The target is the ribosomal processing cysteine protease Prp from Bacillota.

Target sequence: MIKIKIEETNEHIHIEVKGHANYNIVGQDIVCSAISALLQTLCYSLEELTIDKVNVSLESGNSFVSIYKPHCKSRTLVGSFFIGCREIANLYSDYVEVVKTKDE

Starting minibinder sequence: SNKSAKELIEEFEELVEELEGLGEKGLGKKIAKPFKEMIKDLKKAAEDHDDSEEIQKAVKALAKAGIKAAKILIKEMKKLMQ

The predicted pose of the binder on its target:
Amino acid sequence: MIKIKIEETNEHIHIEVKGHANYNIVGQDIVCSAISALLQTLCYSLEELTIDKVNVSLESGNSFVSIYKPHCKSRTLVGSFFIGCREIANLYSDYVEVVKTKDE
Amino acid sequence: SNKSAKELIEEFEELVEELEGLGEKGLGKKIAKPFKEMIKDLKKAAEDHDDSEEIQKAVKALAKAGIKAAKILIKEMKKLMQ
Repeated sequence: MIKIKIEETNEHIHIEVKGHANYNIVGQDIVCSAISALLQTLCYSLEELTIDKVNVSLESGNSFVSIYKPHCKSRTLVGSFFIGCREIANLYSDYVEVVKTKDE
Repeated sequence: SNKSAKELIEEFEELVEELEGLGEKGLGKKIAKPFKEMIKDLKKAAEDHDDSEEIQKAVKALAKAGIKAAKILIKEMKKLMQ
């Protein structure tokens, strides 16, 4: 199972992507490939479209993105990532779980 | 609502081509590149497993996720150009 956790506060956004989908032999990579594409596009978008400080680690089965003092553009881009991940999780809840939390 | 995997991939590909063409020199291409690789994987999976209902459903879900994300990115890119 891939577990995606998005924690948002006024001062920080932290995204964790952990685990892997054990879809059948042929299909196991397409779910992981899609989550990876959404995550990579998020990272490129943050770098190219925002001025926010971002710390990124993209490793198989254990990736994170941290955004410090995020402005509205970064929050919208994270929203795009969340919407994509939620669409996948809604149809494949046995393989992908998405949790978004907001803290003050 | 009842679109095939092929139809959804085509819709996703059209949006990614639009995204790729946006922004100043090379910006849209950089942002679109991971989606282009995802589309290649989705096309291969759908073609190689045309008789697998499970894989066709997976491809549909992933294409829908990509479509929704691409639409938001296109909107944000267009705001930056104006």

All structures and binding effects described here, however plausible, are computed predictions rather than measurements.

## Variant 1

Problem. Binder Ala65, in helix 3, sits against the target's Gly84, Glu87 and Ile88. What does Ala65 to Leu do?

Solution. The calculation disfavors it. Leucine adds target Leu38 to those contacts, but binder Lys30 and Ile31 both lose partners. The extra bulk may shift helix 2 out of position.

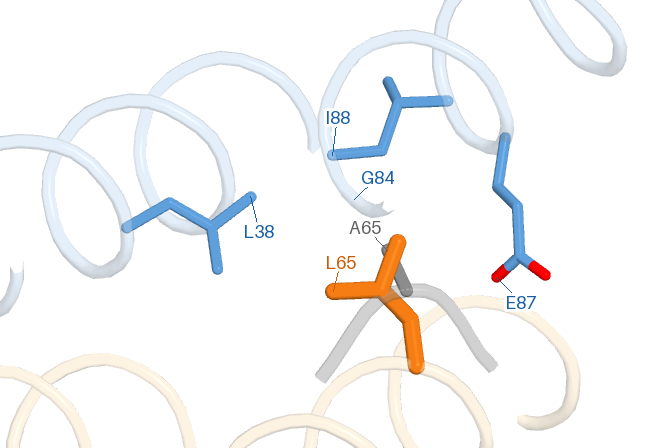
Ala65 (gray) to Leu (orange), with target Leu38, Gly84, Glu87 and Ile88 in blue. The close-ups each come from a single predicted structure, whose polar contacts are dashed; the text goes by what most predictions agree on, which may be fewer bonds.

## Variant 2

Problem. Binder Lys30, in helix 2, lies against target Tyr44 and forms salt bridges with Glu47 and Glu48. How does Lys30 to Ala fare?

Solution. It is a predicted loss, and no reliable bound arrangement emerges. This acidic patch probably needs the lysine's reach and positive charge.

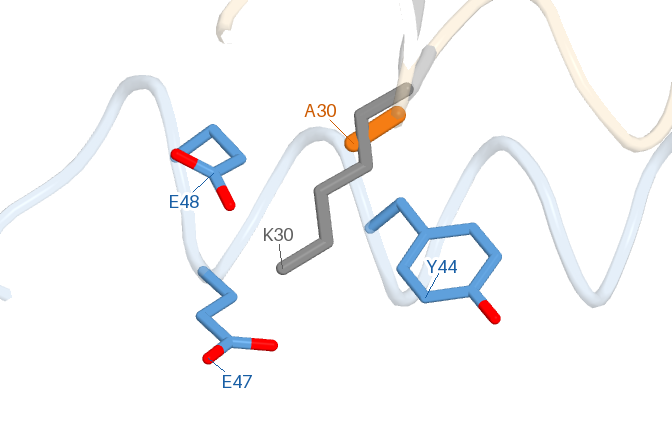
Lys30 to Ala, with target Tyr44, Glu47 and Glu48.

## Variant 3

Problem. Binder Leu73, in helix 3, only grazes target Thr41, Ser45, Leu77 and Ser80. What follows from Leu73 to Ile?

Solution. A large predicted gain makes this variant the incumbent. Isoleucine brushes the same residues, so the contacts do not explain the gain.

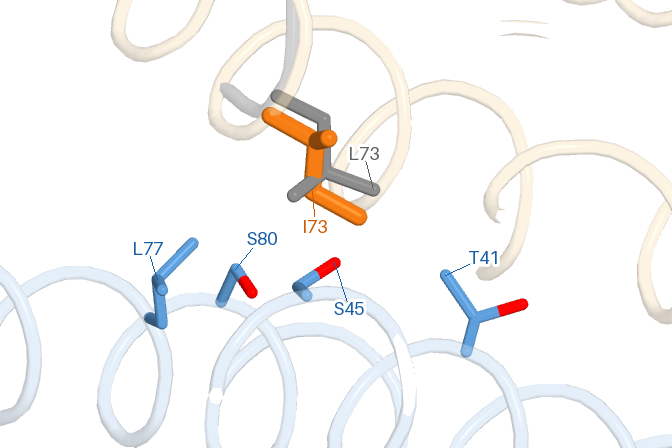
Leu73 to Ile, near target Thr41, Ser45, Leu77 and Ser80.

## Variant 4

Problem. Binder Pro34, in helix 2, rests on target Ala37, Gln40 and Tyr44. What is the effect of Pro34 to Val?

Solution. The mutation is predicted to destabilize the complex greatly, and the binder cannot be placed with confidence. Proline often bends a helix, and that shape may suit this surface.

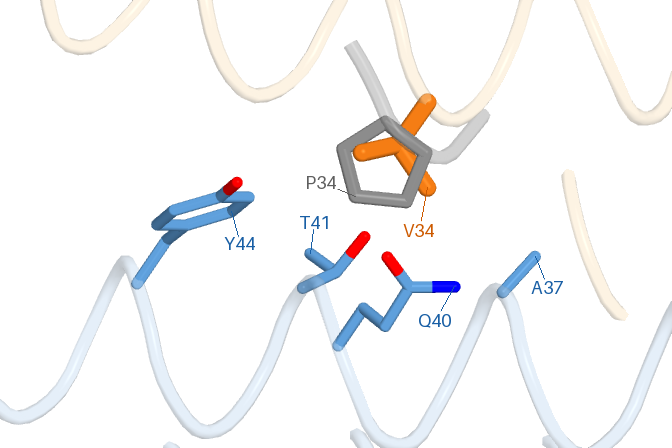
Pro34 to Val, with target Ala37, Gln40, Thr41 and Tyr44.

## Variant 5

Problem. Pro34 to Ser puts a small polar residue where the binder meets target Ala37, Gln40 and Tyr44. How does it compare with the incumbent?

Solution. It is strongly disfavored by the calculation, with no dependable binding geometry. Since serine is small, crowding alone is unlikely to explain this position's sensitivity.

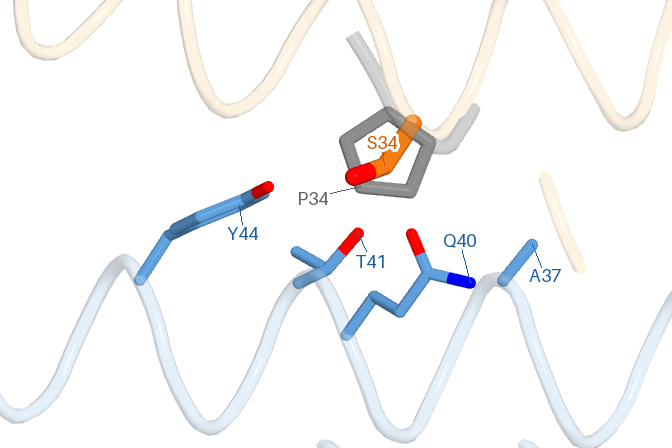
Pro34 to Ser, with target Ala37, Gln40, Thr41 and Tyr44.

## Variant 6

Problem. Binder Ala58, in helix 3, touches the target loop residues Tyr23 and Tyr92, and its backbone hydrogen-bonds to the latter. What does Ala58 to Phe do?

Solution. The predicted loss is large, and the binding mode becomes uncertain. There is probably too little room for a ring beside the tyrosines.

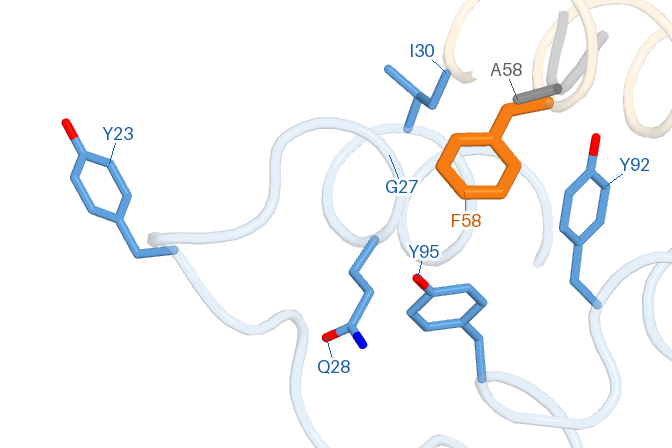
Ala58 to Phe, amid target residues including Tyr23, Ile30 and Tyr92.

## Variant 7

Problem. Pro34 to Thr offers a branched, hydroxyl-bearing side chain to the proline's target partners Ala37, Gln40 and Tyr44. What happens?

Solution. It is predicted to be highly deleterious and yields no convincing complex. Together, valine, serine and threonine suggest a need for proline's own ring or backbone geometry.

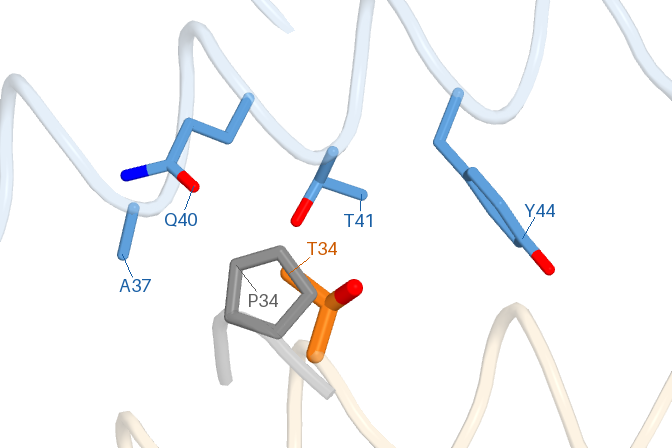
Pro34 to Thr, with target Ala37, Gln40, Thr41 and Tyr44.

## Variant 8

Problem. Binder Ile72, in helix 3, contacts target Ser80. How does Ile72 to Tyr fare?

Solution. The calculation strongly disfavors it. The modelled complex is too uncertain to read contacts from, but the long, rigid ring may fit poorly against the target helix.

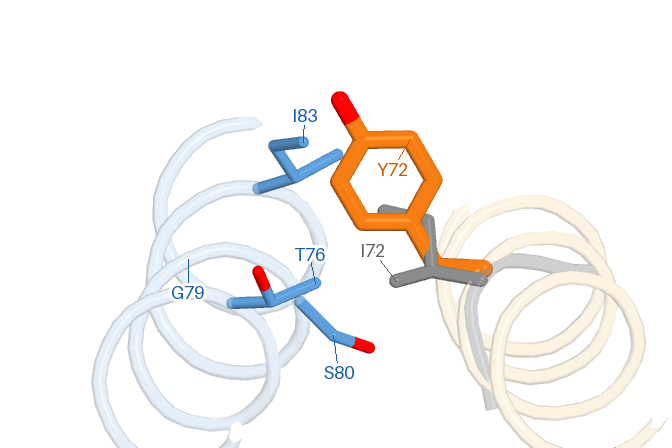
Ile72 to Tyr, beside target Thr76, Gly79, Ser80 and Ile83.

## Variant 9

Problem. Binder Phe35, in helix 2, lies on target Leu38 and Thr41. What comes of adding a hydroxyl through Phe35 to Tyr?

Solution. The mutation is predicted to be beneficial and joins Ile73 in the incumbent. The ring keeps both partners. Binder Ile31 gains target Glu48, and the backbone of binder Ala69 bonds to target Ser80, while a contact with target Leu91 and a hydrogen bond to Tyr92 disappear. The hydroxyl has no evident bonding partner on the target, so the benefit may come from a small resettling of the helices.

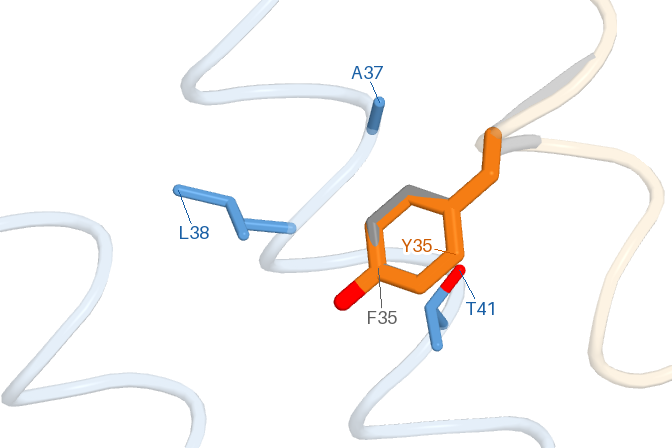
Phe35 to Tyr, with target Ala37, Leu38 and Thr41.

## Variant 10

Problem. Binder Leu62, in helix 3, nestles among target Ile30, Val31, Ala34 and Ile88. What does Leu62 to Phe do?

Solution. It brings a large predicted loss. Phenylalanine keeps these neighbors and reaches target Tyr92, but binder Ile31 and Pro34 lose interactions with target Thr41. The ring may overfill this hydrophobic site and displace helix 2.

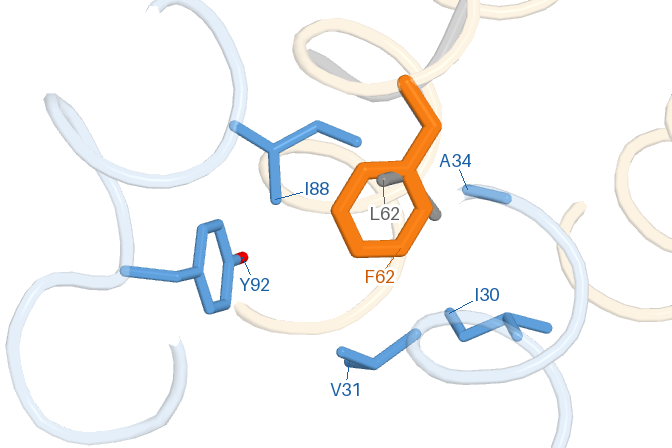
Leu62 to Phe, among target Ile30, Val31, Ala34, Ile88 and Tyr92.

## Variant 11

Problem. Ile72 to Arg places a positive charge at the binder's contact with target Ser80. What is the outcome?

Solution. It is predicted to destabilize the complex severely. Arginine still meets Ser80 but makes no salt bridge, and binder Ile31 parts from target Glu48. As with tyrosine, a longer, more polar residue seems a poor substitute for compact isoleucine.

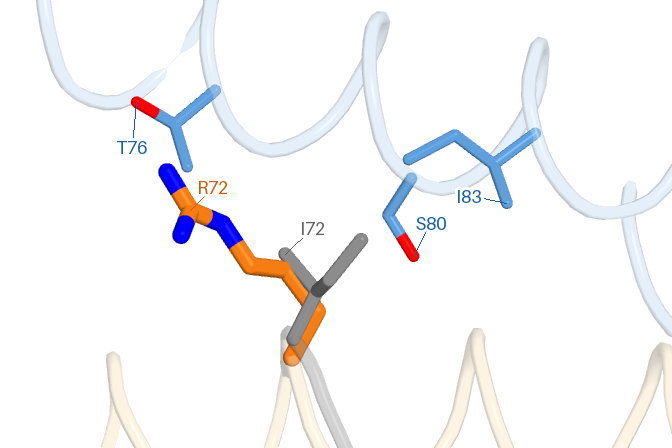
Ile72 to Arg, beside target Thr76, Ser80 and Ile83.

## Variant 12

Problem. Binder Glu54, in helix 3, leans on Ile25 in a target loop. How does Glu54 to Met fare?

Solution. This variant is heavily disfavored by the calculation. Methionine leaves Ile25 and only skims target Tyr92. Binder Ile55 moves from target Ile25 to Val26, and binder Ala58 loses target Tyr23, suggesting a poorer fit along the loop.

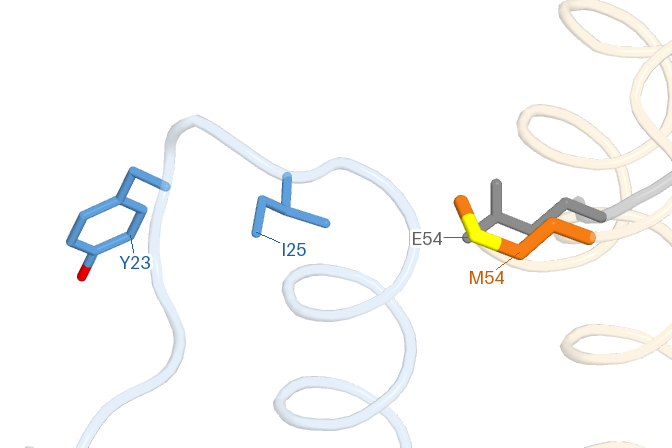
Glu54 to Met, near target Tyr23 and Ile25.

## Variant 13

Problem. Binder Ala69, in helix 3, hydrogen-bonds through its backbone to target Ser80. What follows from Ala69 to Gln?

Solution. Glutamine is predicted to stabilize the complex and enters the incumbent alongside Tyr35 and Ile73. It touches target Leu38, Thr41 and Ser80 and hydrogen-bonds to the Leu38 backbone. Filling this space with a bonded amide apparently outweighs losing the Ser80 bond and some helix 2 interactions with target Leu38 and Thr41.

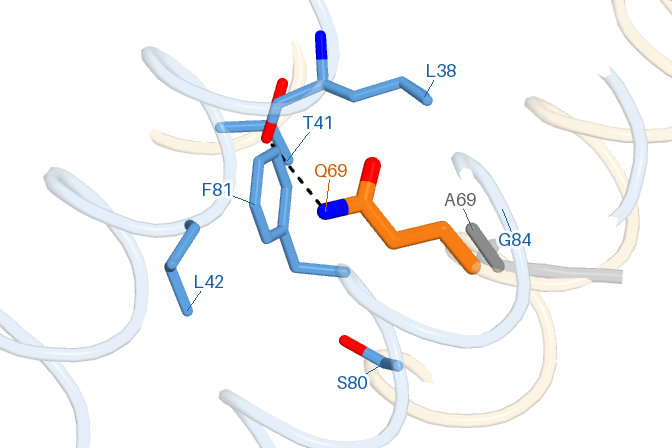
Ala69 to Gln, amid target residues including Leu38, Thr41 and Ser80.

## Variant 14

Problem. Binder Ile55, in helix 3, touches target Ile25. What does Ile55 to Met do?

Solution. It is predicted to be about neutral, so the incumbent stays. Methionine meets target Val26 and Gly27 instead, perhaps an even trade along the loop.

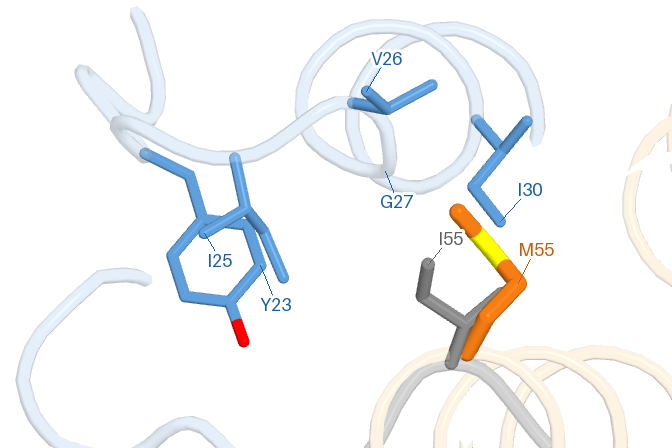
Ile55 to Met, near target residues including Ile25, Val26 and Gly27.

## Variant 15

Problem. With Tyr35 and Gln69 now in the binder, Ile72 still contacts target Ser80. How does Ile72 to Tyr fare in this setting?

Solution. Again the result is a predicted loss. Tyrosine keeps Ser80 and adds target Ile83, so the contacts alone do not account for it, though it fits a preference for a compact aliphatic residue.

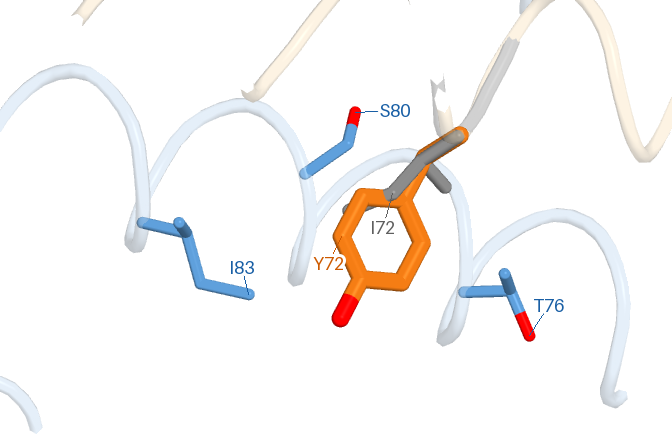
Ile72 to Tyr, beside target Thr76, Ser80 and Ile83.

## Variant 16

Problem. Binder Lys64, in helix 3, lies against target Glu87. What is the effect of reversing its charge with Lys64 to Glu?

Solution. The calculation finds little difference, and the incumbent is retained. Glutamate keeps the contact despite bringing like charges together. The lysine has no salt bridge to lose, and solvent may screen the repulsion.

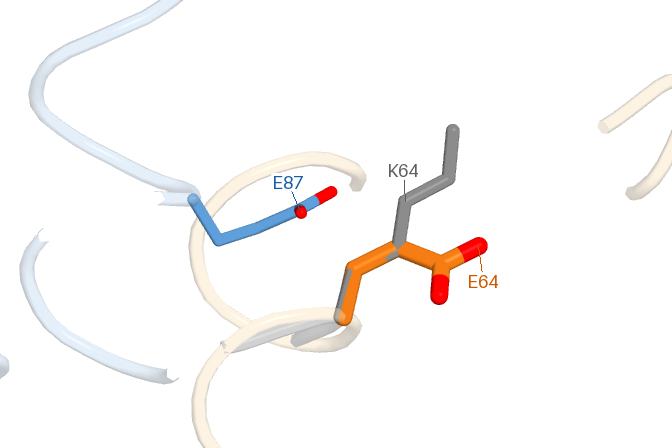
Lys64 to Glu, next to target Glu87.

## The final design

The best design carries Leu73 to Ile, Phe35 to Tyr and Ala69 to Gln. It shows a large predicted gain over the start, with a confidently modelled interface.

Final sequence: SNKSAKELIEEFEELVEELEGLGEKGLGKKIAKPYKEMIKDLKKAAEDHDDSEEIQKAVKALAKAGIKQAKIIIKEMKKLMQ

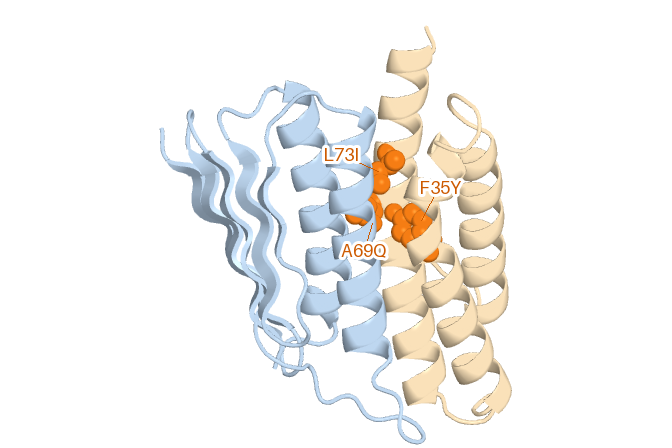
The final complex, with the target pale blue, the binder pale orange and side chains that differ from the start as orange spheres.

## What this target wants

On binder helix 2, the predictions favor a positive Lys30 facing target Glu47 and Glu48, proline at 34 against target Ala37, Gln40 and Tyr44, and tyrosine at 35 over target Thr41.

On helix 3, they favor small residues at 58 and 65, leucine at 62 in the target's hydrophobic patch, and a glutamine at 69 that reaches the backbone of target Leu38. Isoleucine is preferred at 72 and 73, and glutamate over methionine at 54. Methionine at 55 and glutamate at 64 are tolerated.

The predictions argue against removing the binder's Lys30, replacing Pro34, or adding bulk at 58, 62, 65 or 72, even when the larger side chain touches more of the target.